Scientist: The target is a DUF2325 domain-containing protein from Bacillota, possibly just one domain of it. Its sequence is: MSSILIVGGDRLGVIPEKLRAFGYTKVNHISGRKTKMVKKQIPYETNSILILTDYVNHNMLYSIKKQAANQKIPVYFAKRSWAYIEQSLKA

The starting design, an 89-residue minibinder, is: QKLSIPAEDIISPYDFQSFVMEAIFKDGRRYLGEYRRHARVAERMLKKLDKGSLDYRVLKNSLEFFLELIEEYEKEAEEGGEEEGEEEQ

Structure prediction before any mutation:
Amino acid sequence: MSSILIVGGDRLGVIPEKLRAFGYTKVNHISGRKTKMVKKQIPYETNSILILTDYVNHNMLYSIKKQAANQKIPVYFAKRSWAYIEQSLKA
Amino acid sequence: QKLSIPAEDIISPYDFQSFVMEAIFKDGRRYLGEYRRHARVAERMLKKLDKGSLDYRVLKNSLEFFLELIEEYEKEAEEGGEEEGEEEQ
């Protein structure tokens, strides 16, 4: 069972559905639209983080960078399109 | 200004992963020379890792993205020199 956290991307469209079909049993999302709710914690039991680089800001990544390094959680970088995401995850 | 994670501080794939997260928000045109050093460090590290390992996947993904980022900045430097940027850079 694998849990992935998507960071950025604003509106994801079909991406969560495609991630579930790819094999992720949990898909969580930090969109950044709620600035008051600055996420300080990666959801517990997160196995991978996907950064959608064309819709992300510095404040979203600051806290996640430290947590991912400390917990040795792999971070994948992709533009918001399934072709780029799939390529990044299969590497 | 200096990068907070210089190339000599990259000891593990997760150091490089953190560096790339910082690099997304820097003006890479100012750092191209130093960024090429970061890429070389990552490439040497990748050659030493077991290709089946998680560390290899983490580093390979981060490096591939970073090389694309450098390429984009190199293109922008060429195009940006066409009129206003050439004297001010």

Where do they meet?

Colleague: Binder helices 1 and 3 lie against a largely hydrophobic patch, formed by the target strand from Val75 to Phe77, the helix carrying Leu61 and Lys65, and nearby loops. All structures and outcomes here come from computation, with nothing measured.

Scientist: The first candidate mutates binder Ile24 to Met, Phe25 to Met and Gly80 to Ser. Is it a better or a worse binder?

Colleague: A better one, by prediction, so it becomes the best design so far. Met24 keeps target Thr53 and Phe77 and adds Leu61. Met25 keeps His58 and Leu61, trading Val56 and Asn57 for Tyr62. Ser80 makes no steady contact. Elsewhere, binder Tyr14 gains target Ile73 and Pro74, and binder Met21 gains Ile51, though binder Glu72 loses its salt bridge to Lys79. Flexible methionines may fit the patch more closely, but no single mutation can take the credit.

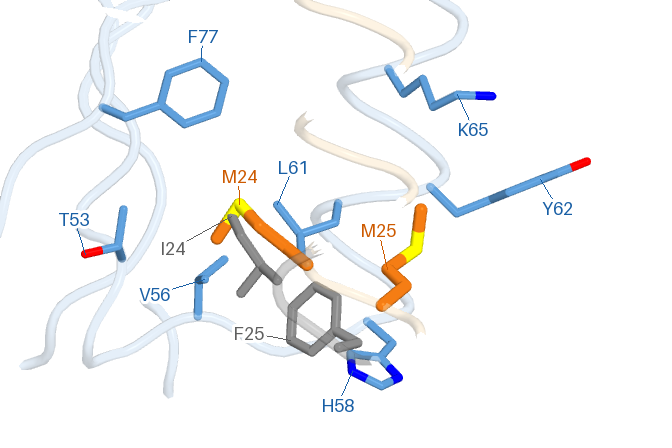
Phe25 to Met and Ile24 to Met near target Thr53, Leu61, Tyr62 and Phe77, with old side chains gray, new ones orange and target residues blue. Here and below, any dashes link polar atoms that lie close in one sampled model; the text goes by what most predictions agree on, which may be fewer bonds.

Scientist: Building on that, which way does affinity move with Ile5 to Trp, Asn61 to Leu and Phe65 to Tyr?

Colleague: Sharply downward in the prediction. Binder Asn61 hydrogen-bonds to target Ser88 and the backbone of Phe77. Leucine packs on Tyr76 and Ala91 but can make neither bond, which plausibly explains the drop. Tyr65 keeps the old contacts with target Thr53 and Phe77, and Trp5 adds packing on Lys65 and Lys66.

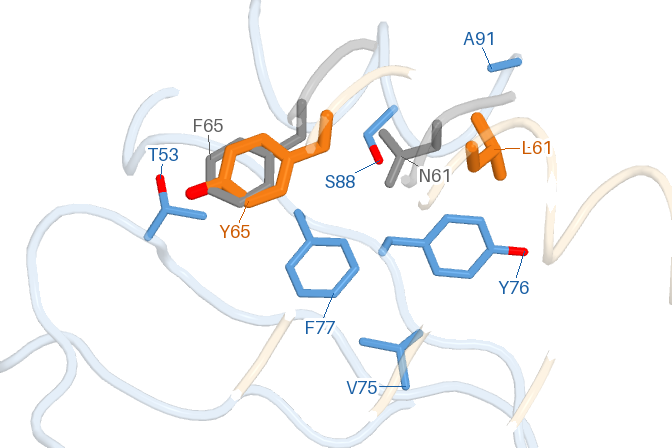
Asn61 to Leu and Phe65 to Tyr near target Thr53, Tyr76, Phe77 and Ser88.

Scientist: Are Pro13 to Val, Ser62 to Ala and Glu78 to Ala favourable or unfavourable?

Colleague: Favourable, as modelled, and all three carry forward. Only position 62 steadily touches the target, packing on Phe77 before and after. Alanine may suit that nonpolar neighbour and stabilise helix 3, but the contacts themselves don't explain the gain.

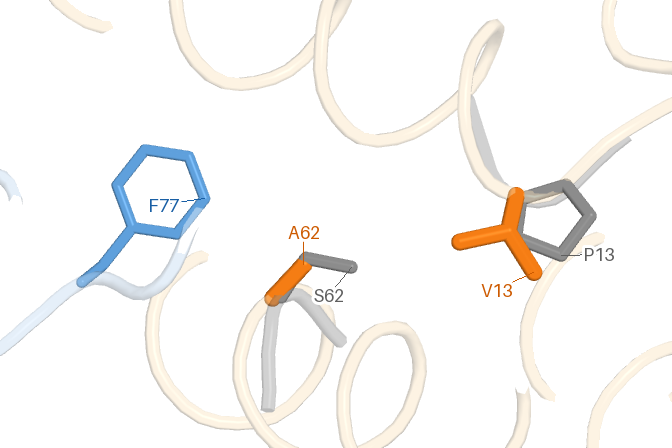
Ser62 to Ala and Pro13 to Val, with target Phe77.

Scientist: Do Ser18 to Asp, Met21 to Leu and Glu84 to Pro make a better or a worse binder?

Colleague: Neither; predicted binding stays comparable, so they aren't kept. Asp18 adds a salt bridge to target Lys65. Binder Met21 packs on Ile51, Lys65, Val75 and Phe77, whereas the shorter leucine retains only Lys65 and Phe77. A gain and a loss may be cancelling. Pro84 has no steady contact.

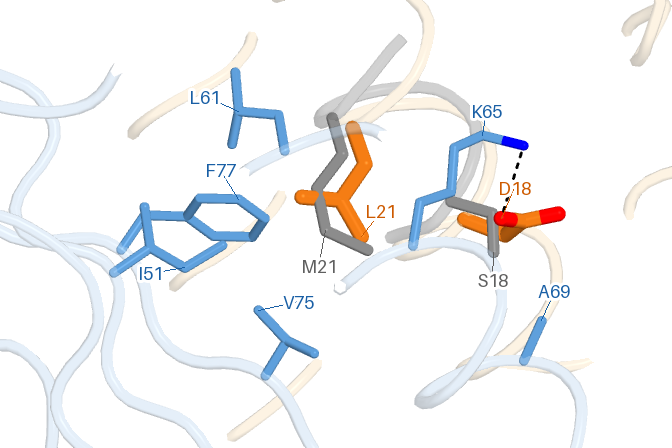
Met21 to Leu and Ser18 to Asp near target Ile51, Lys65, Val75 and Phe77.

Scientist: Where does affinity go with Ile11 to Thr, Met21 to Leu and Glu34 to Arg?

Colleague: It is expected to stay put. Leu21 loses target Val75 but holds Ile51 this time, and binder Met25 slips off His58. Positions 11 and 34 have no steady target partner. Leucine seems a passable hydrophobic substitute here, though the best design so far stands.

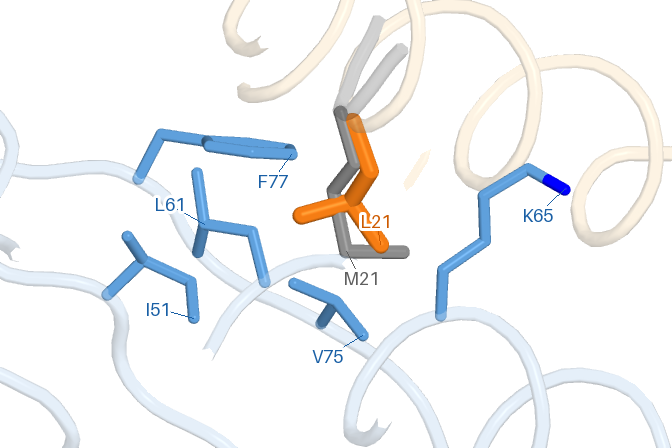
Met21 to Leu beside target Ile51, Lys65, Val75 and Phe77.

Scientist: Is the combination of Met21 to Leu, Glu22 to Asn and Arg57 to Trp favourable?

Colleague: It is predicted to be unfavourable. Leu21 gives up target Ile51 and Val75. Asn22 hydrogen-bonds to Lys65, which the glutamate only grazes, and Trp57 packs on Ala91 as the arginine does. Since leucine is tolerated in the previous candidates, losing the charge at 22 or 57 may contribute.

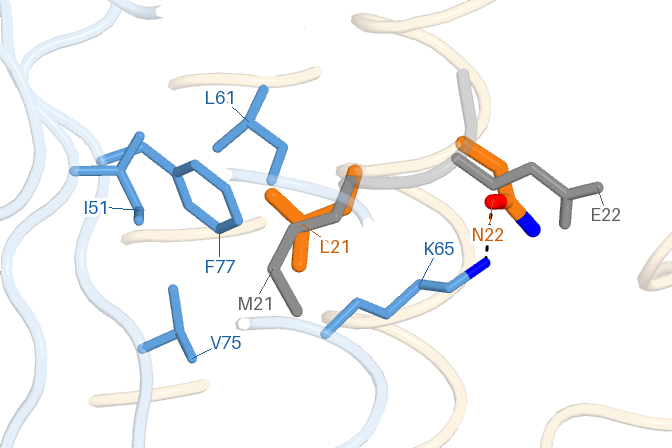
Met21 to Leu and Glu22 to Asn near target Ile51, Lys65 and Val75.

Scientist: Better or worse with Met45 to Leu, Glu71 to Ala and Glu86 to Asp?

Colleague: Neither, according to the model, and they aren't adopted. These sit in helix 2, helix 3 and the tail, with no steady target contact before or after, which fits the lack of effect.

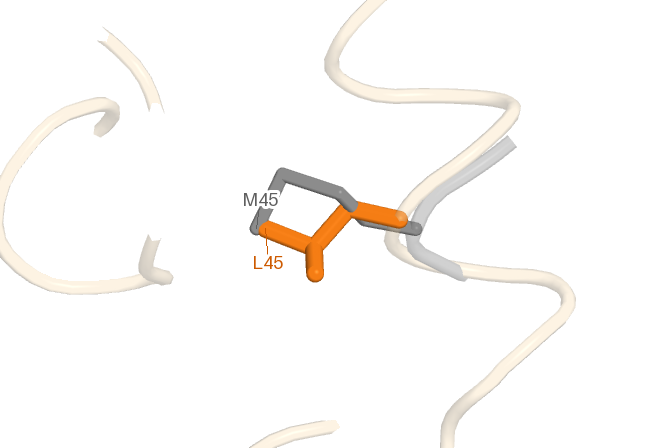
Met45 to Leu, with no target residue close enough to draw.

Scientist: Which direction does affinity take with Ser18 to Glu, Met25 to Leu and Ala62 to Phe?

Colleague: Steeply downward, computationally, and the binder can no longer be placed with confidence. Ser18's contact with target Lys65 and Met25's with His58, Leu61 and Tyr62 are both in play. I suspect most the large ring replacing Ala62, right against Phe77, but there are no reliable new contacts to check.

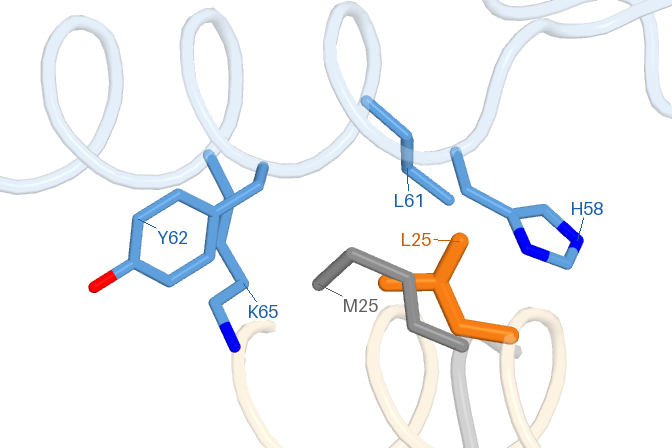
Met25 to Leu beside target His58, Leu61, Tyr62 and Lys65.

Scientist: Favourable or unfavourable: Ala7 to Pro, Ile11 to Thr and Met21 to Leu?

Colleague: The prediction looks neutral, so nothing carries forward. The two loop positions make no steady contact. Leu21 again lets go of target Val75 while holding Ile51, Lys65 and Phe77, apparently enough in this setting.

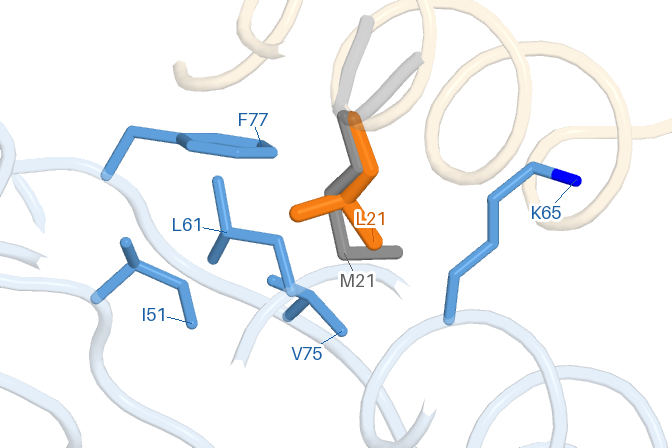
Met21 to Leu among target Ile51, Leu61, Val75 and Phe77.

Scientist: What sort of binder results from Ile5 to Met, Met21 to Glu and Asn61 to Asp?

Colleague: A far worse one in the prediction, with no trustworthy bound arrangement. Ile5 only brushes the target, so the others are likelier causes. Glu21 would bury a charge among target Ile51, Val75 and Phe77, and Asp61 lacks the amide group that lets asparagine donate a hydrogen bond.

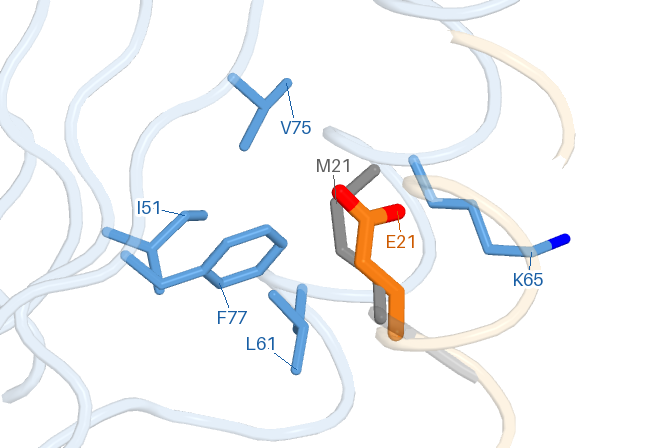
Met21 to Glu, laid onto the earlier design's pose, near target Ile51, Val75 and Phe77.

Scientist: Does affinity rise or fall with Leu54 to Val, Arg57 to Gln and Ala62 to Asn?

Colleague: Computed affinity stays about level, and the best design so far is unchanged. Position 54 still just skims target Pro74 and Tyr76, and Gln57 keeps Ala91. Asn62 stays on Phe77 and adds a hydrogen bond to the Val75 backbone, while binder Asn61 loses some packing on Ser88. A modest polar side chain therefore seems acceptable at 62.

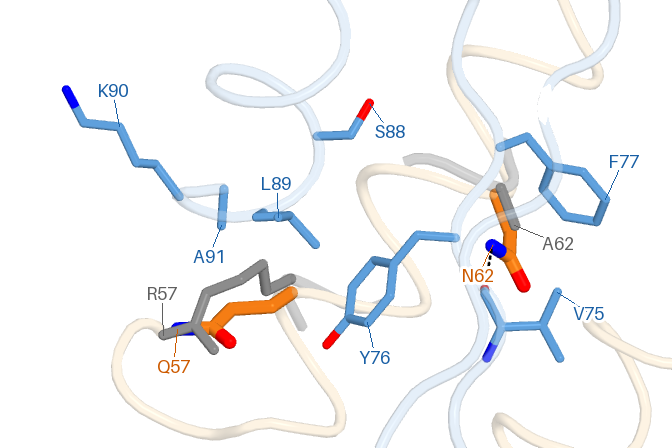
Arg57 to Gln and Ala62 to Asn near target Val75, Phe77 and Ala91.

Scientist: Are Val58 to Met, Ala62 to Pro and Phe65 to Val favourable for binding?

Colleague: Unfavourable, the model says. Met58 keeps target Pro74 but loses Tyr76, and the smaller Val65 keeps Phe77 but loses Thr53. Pro62 still touches Phe77, though proline tends to distort helices. Binder Tyr14 also leaves Ile73 and Pro74. Thinner packing and a strained helix could both matter.

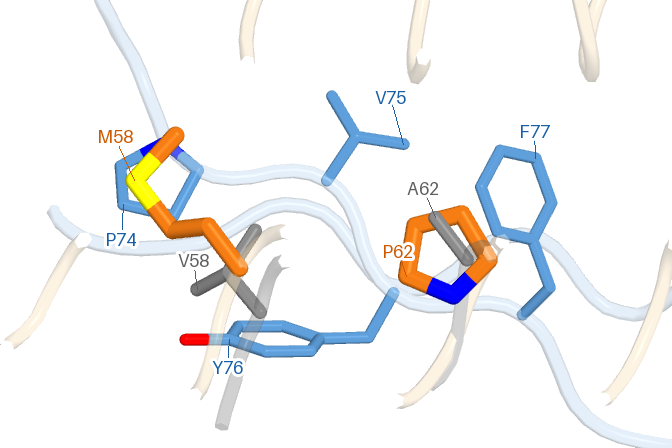
Val58 to Met and Ala62 to Pro near target Pro74, Tyr76 and Phe77.

Scientist: Do Tyr14 to His and Glu22 to Trp give a better or a worse binder?

Colleague: A much worse one, as predicted. Tyr14 spans target Lys72, Ile73 and Pro74, while the smaller histidine reaches only Lys72. Trp22 packs on Lys65 but removes a negative charge beside it, and binder Met25 loses Leu61. Either mutation could be responsible.

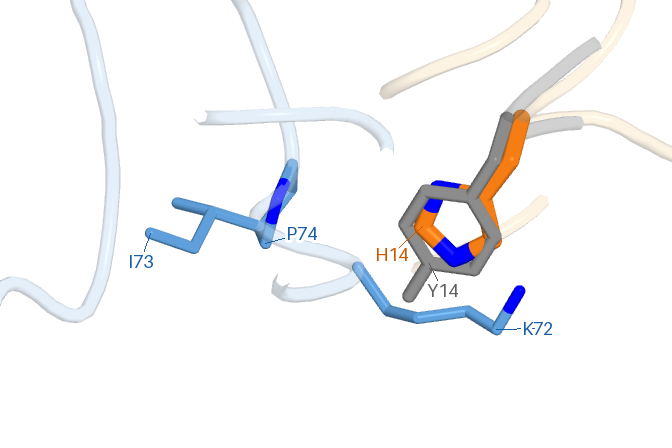
Tyr14 to His beside target Lys72, Ile73 and Pro74.

Scientist: How does affinity move with Ser18 to Phe, Met21 to Phe and Val41 to Ile?

Colleague: Downward in the model, despite added contacts. Phe18 reaches target Ala69 as well as Lys65, and Phe21 adds Leu61 and Ile64 to methionine's partners. Ile41 has no steady contact. The contacts don't explain the loss, though rigid rings may crowd the site.

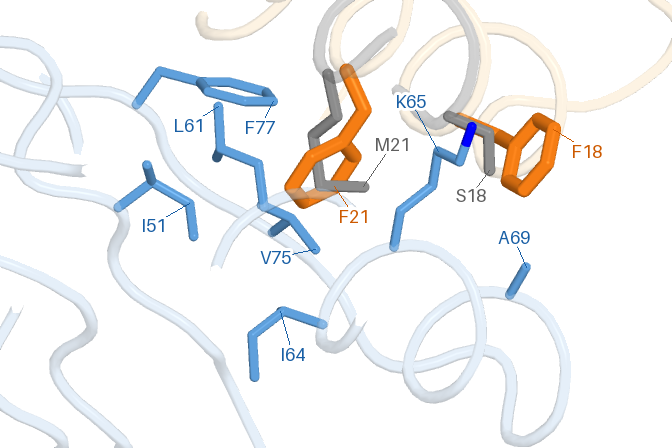
Met21 to Phe and Ser18 to Phe near target Leu61, Ile64, Lys65 and Ala69.

Scientist: Is Ser18 to Asp with Phe19 to Met favourable or unfavourable?

Colleague: Predicted favourable, making this the best design so far. Asp18 keeps serine's packing on target Lys65 and adds a salt bridge. Binder Met21 gains Ile64, and Met25 gains Lys65. Position 19 makes no steady contact, so the charge pair is the likelier cause, perhaps offset by Leu21 in the earlier candidate, but neither mutation appears alone.

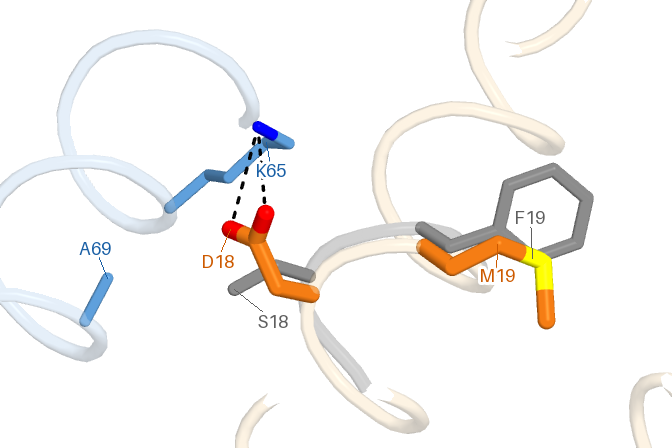
Ser18 to Asp and Phe19 to Met, with target Lys65 and Ala69.

Scientist: From there, do Val20 to Phe, Met21 to Trp and Asn61 to Trp improve or worsen the binder?

Colleague: They worsen predicted binding greatly, leaving its placement uncertain. All three original residues contact target Phe77, so three large rings probably overfill that space. Tryptophan is also unlikely to reproduce Asn61's pair of hydrogen bonds.

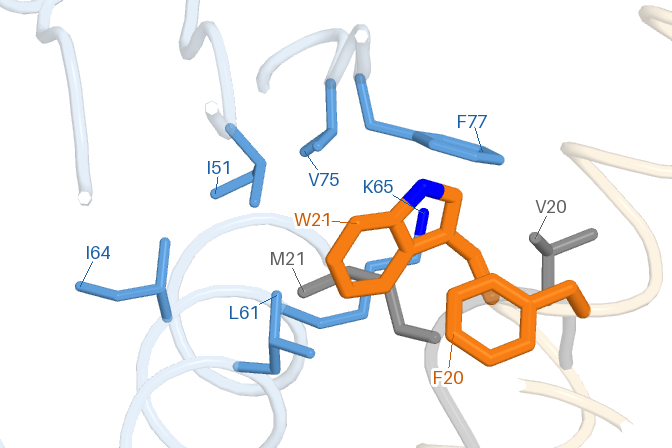
Met21 to Trp and Val20 to Phe near target Ile51, Val75 and Phe77.

Scientist: Which way does affinity go with Ile5 to Thr, Met21 to Leu and Glu86 to Asp?

Colleague: Down, by the calculation. Leu21 retains target Lys65 and Phe77 but gives up Ile51, Ile64 and Val75. Neither loop position makes steady contact, which points toward the leucine.

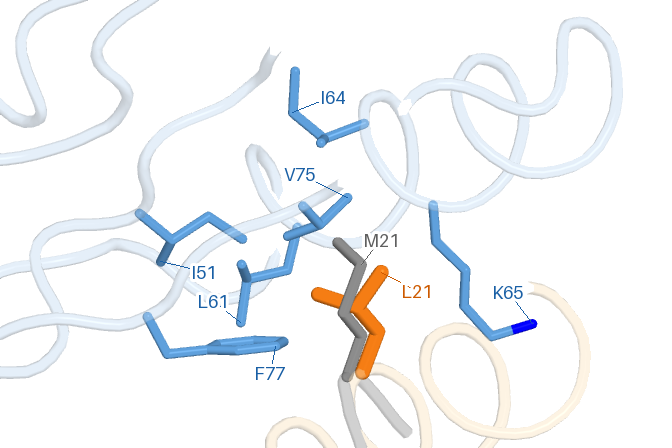
Met21 to Leu near target Ile51, Ile64 and Val75.

Scientist: Is Pro6 to Lys with Met21 to Leu favourable?

Colleague: It is computed to be unfavourable. Position 6 has no steady partner, and Leu21 sheds the same target residues. Leucine may cost more now that methionine also reaches Ile64.

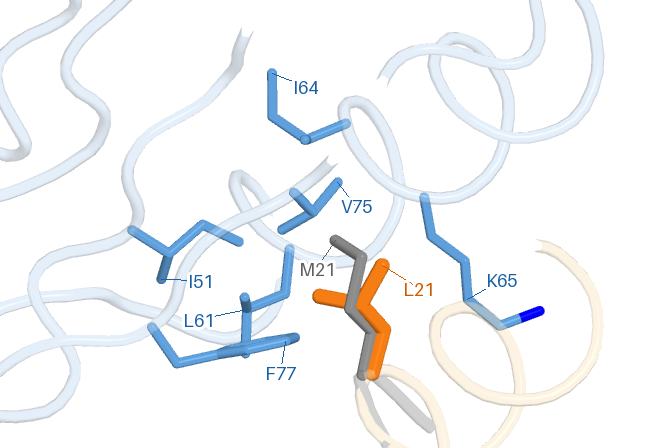
Met21 to Leu near target Ile64, Lys65 and Phe77.

Scientist: Better or worse with Met21 to Gln and Val58 to Phe?

Colleague: Far worse by prediction, and no dependable complex emerges. Glutamine has roughly methionine's length but would put a polar amide into the hydrophobic patch. Phenylalanine may be too large where Val58 meets target Pro74 and Tyr76. Their effects can't be separated.

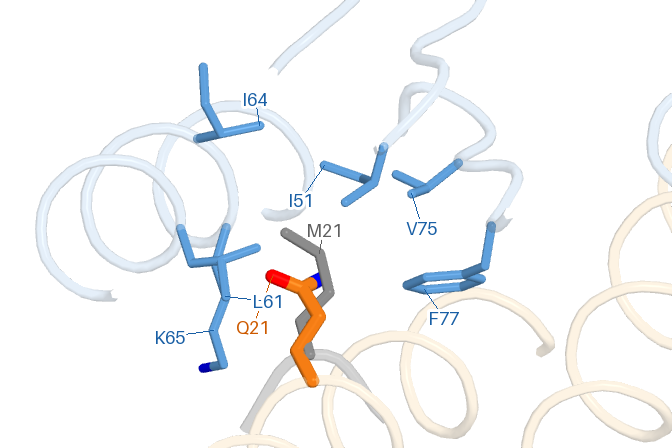
Met21 to Gln, laid onto the earlier design's pose, near target Ile51, Ile64, Val75 and Phe77.

Scientist: Which design is best overall?

Colleague: The one with Val13, Asp18, Met19, Met24, Met25, Ala62, Ala78 and Ser80. It is predicted to bind far better than the start, with a confidently modelled interface. Its sequence is: QKLSIPAEDIISVYDFQDMVMEAMMKDGRRYLGEYRRHARVAERMLKKLDKGSLDYRVLKNALEFFLELIEEYEKEAAESGEEEGEEEQ

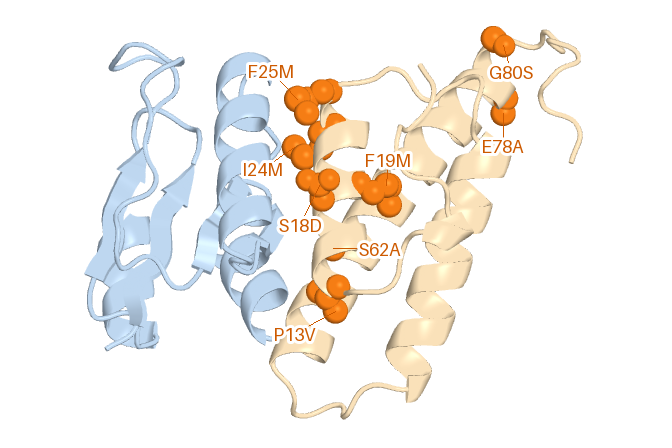
The final complex, with the target pale blue, the binder pale orange and side chains that differ from the start as orange spheres.

Scientist: So what does this target want from a binder?

Colleague: The predictions favour flexible hydrophobic side chains on helix 1: Met21 reaching target Ile51, Ile64, Val75 and Phe77, with Met24 and Met25 around Leu61. Binder Val20, Ala62 and Phe65 complete the packing on Phe77, while Tyr14 and Val58 cover Pro74.

Around that core, they favour Asp18 paired with target Lys65, and Asn61 hydrogen-bonded to Ser88 and the Phe77 backbone. Binder Gln17 bonds to the backbone of Ile73 and Val75, though no candidate varies it.

They weigh against polar, charged or aromatic residues at 21, large rings at 20, 58 or 62, proline within helix 3, shrinking Tyr14 or Phe65, and replacing Asn61. Those warnings come from combined mutations, so each is an inference. Leucine at 21 is at best tolerated, and extra contacts alone don't ensure better predicted binding.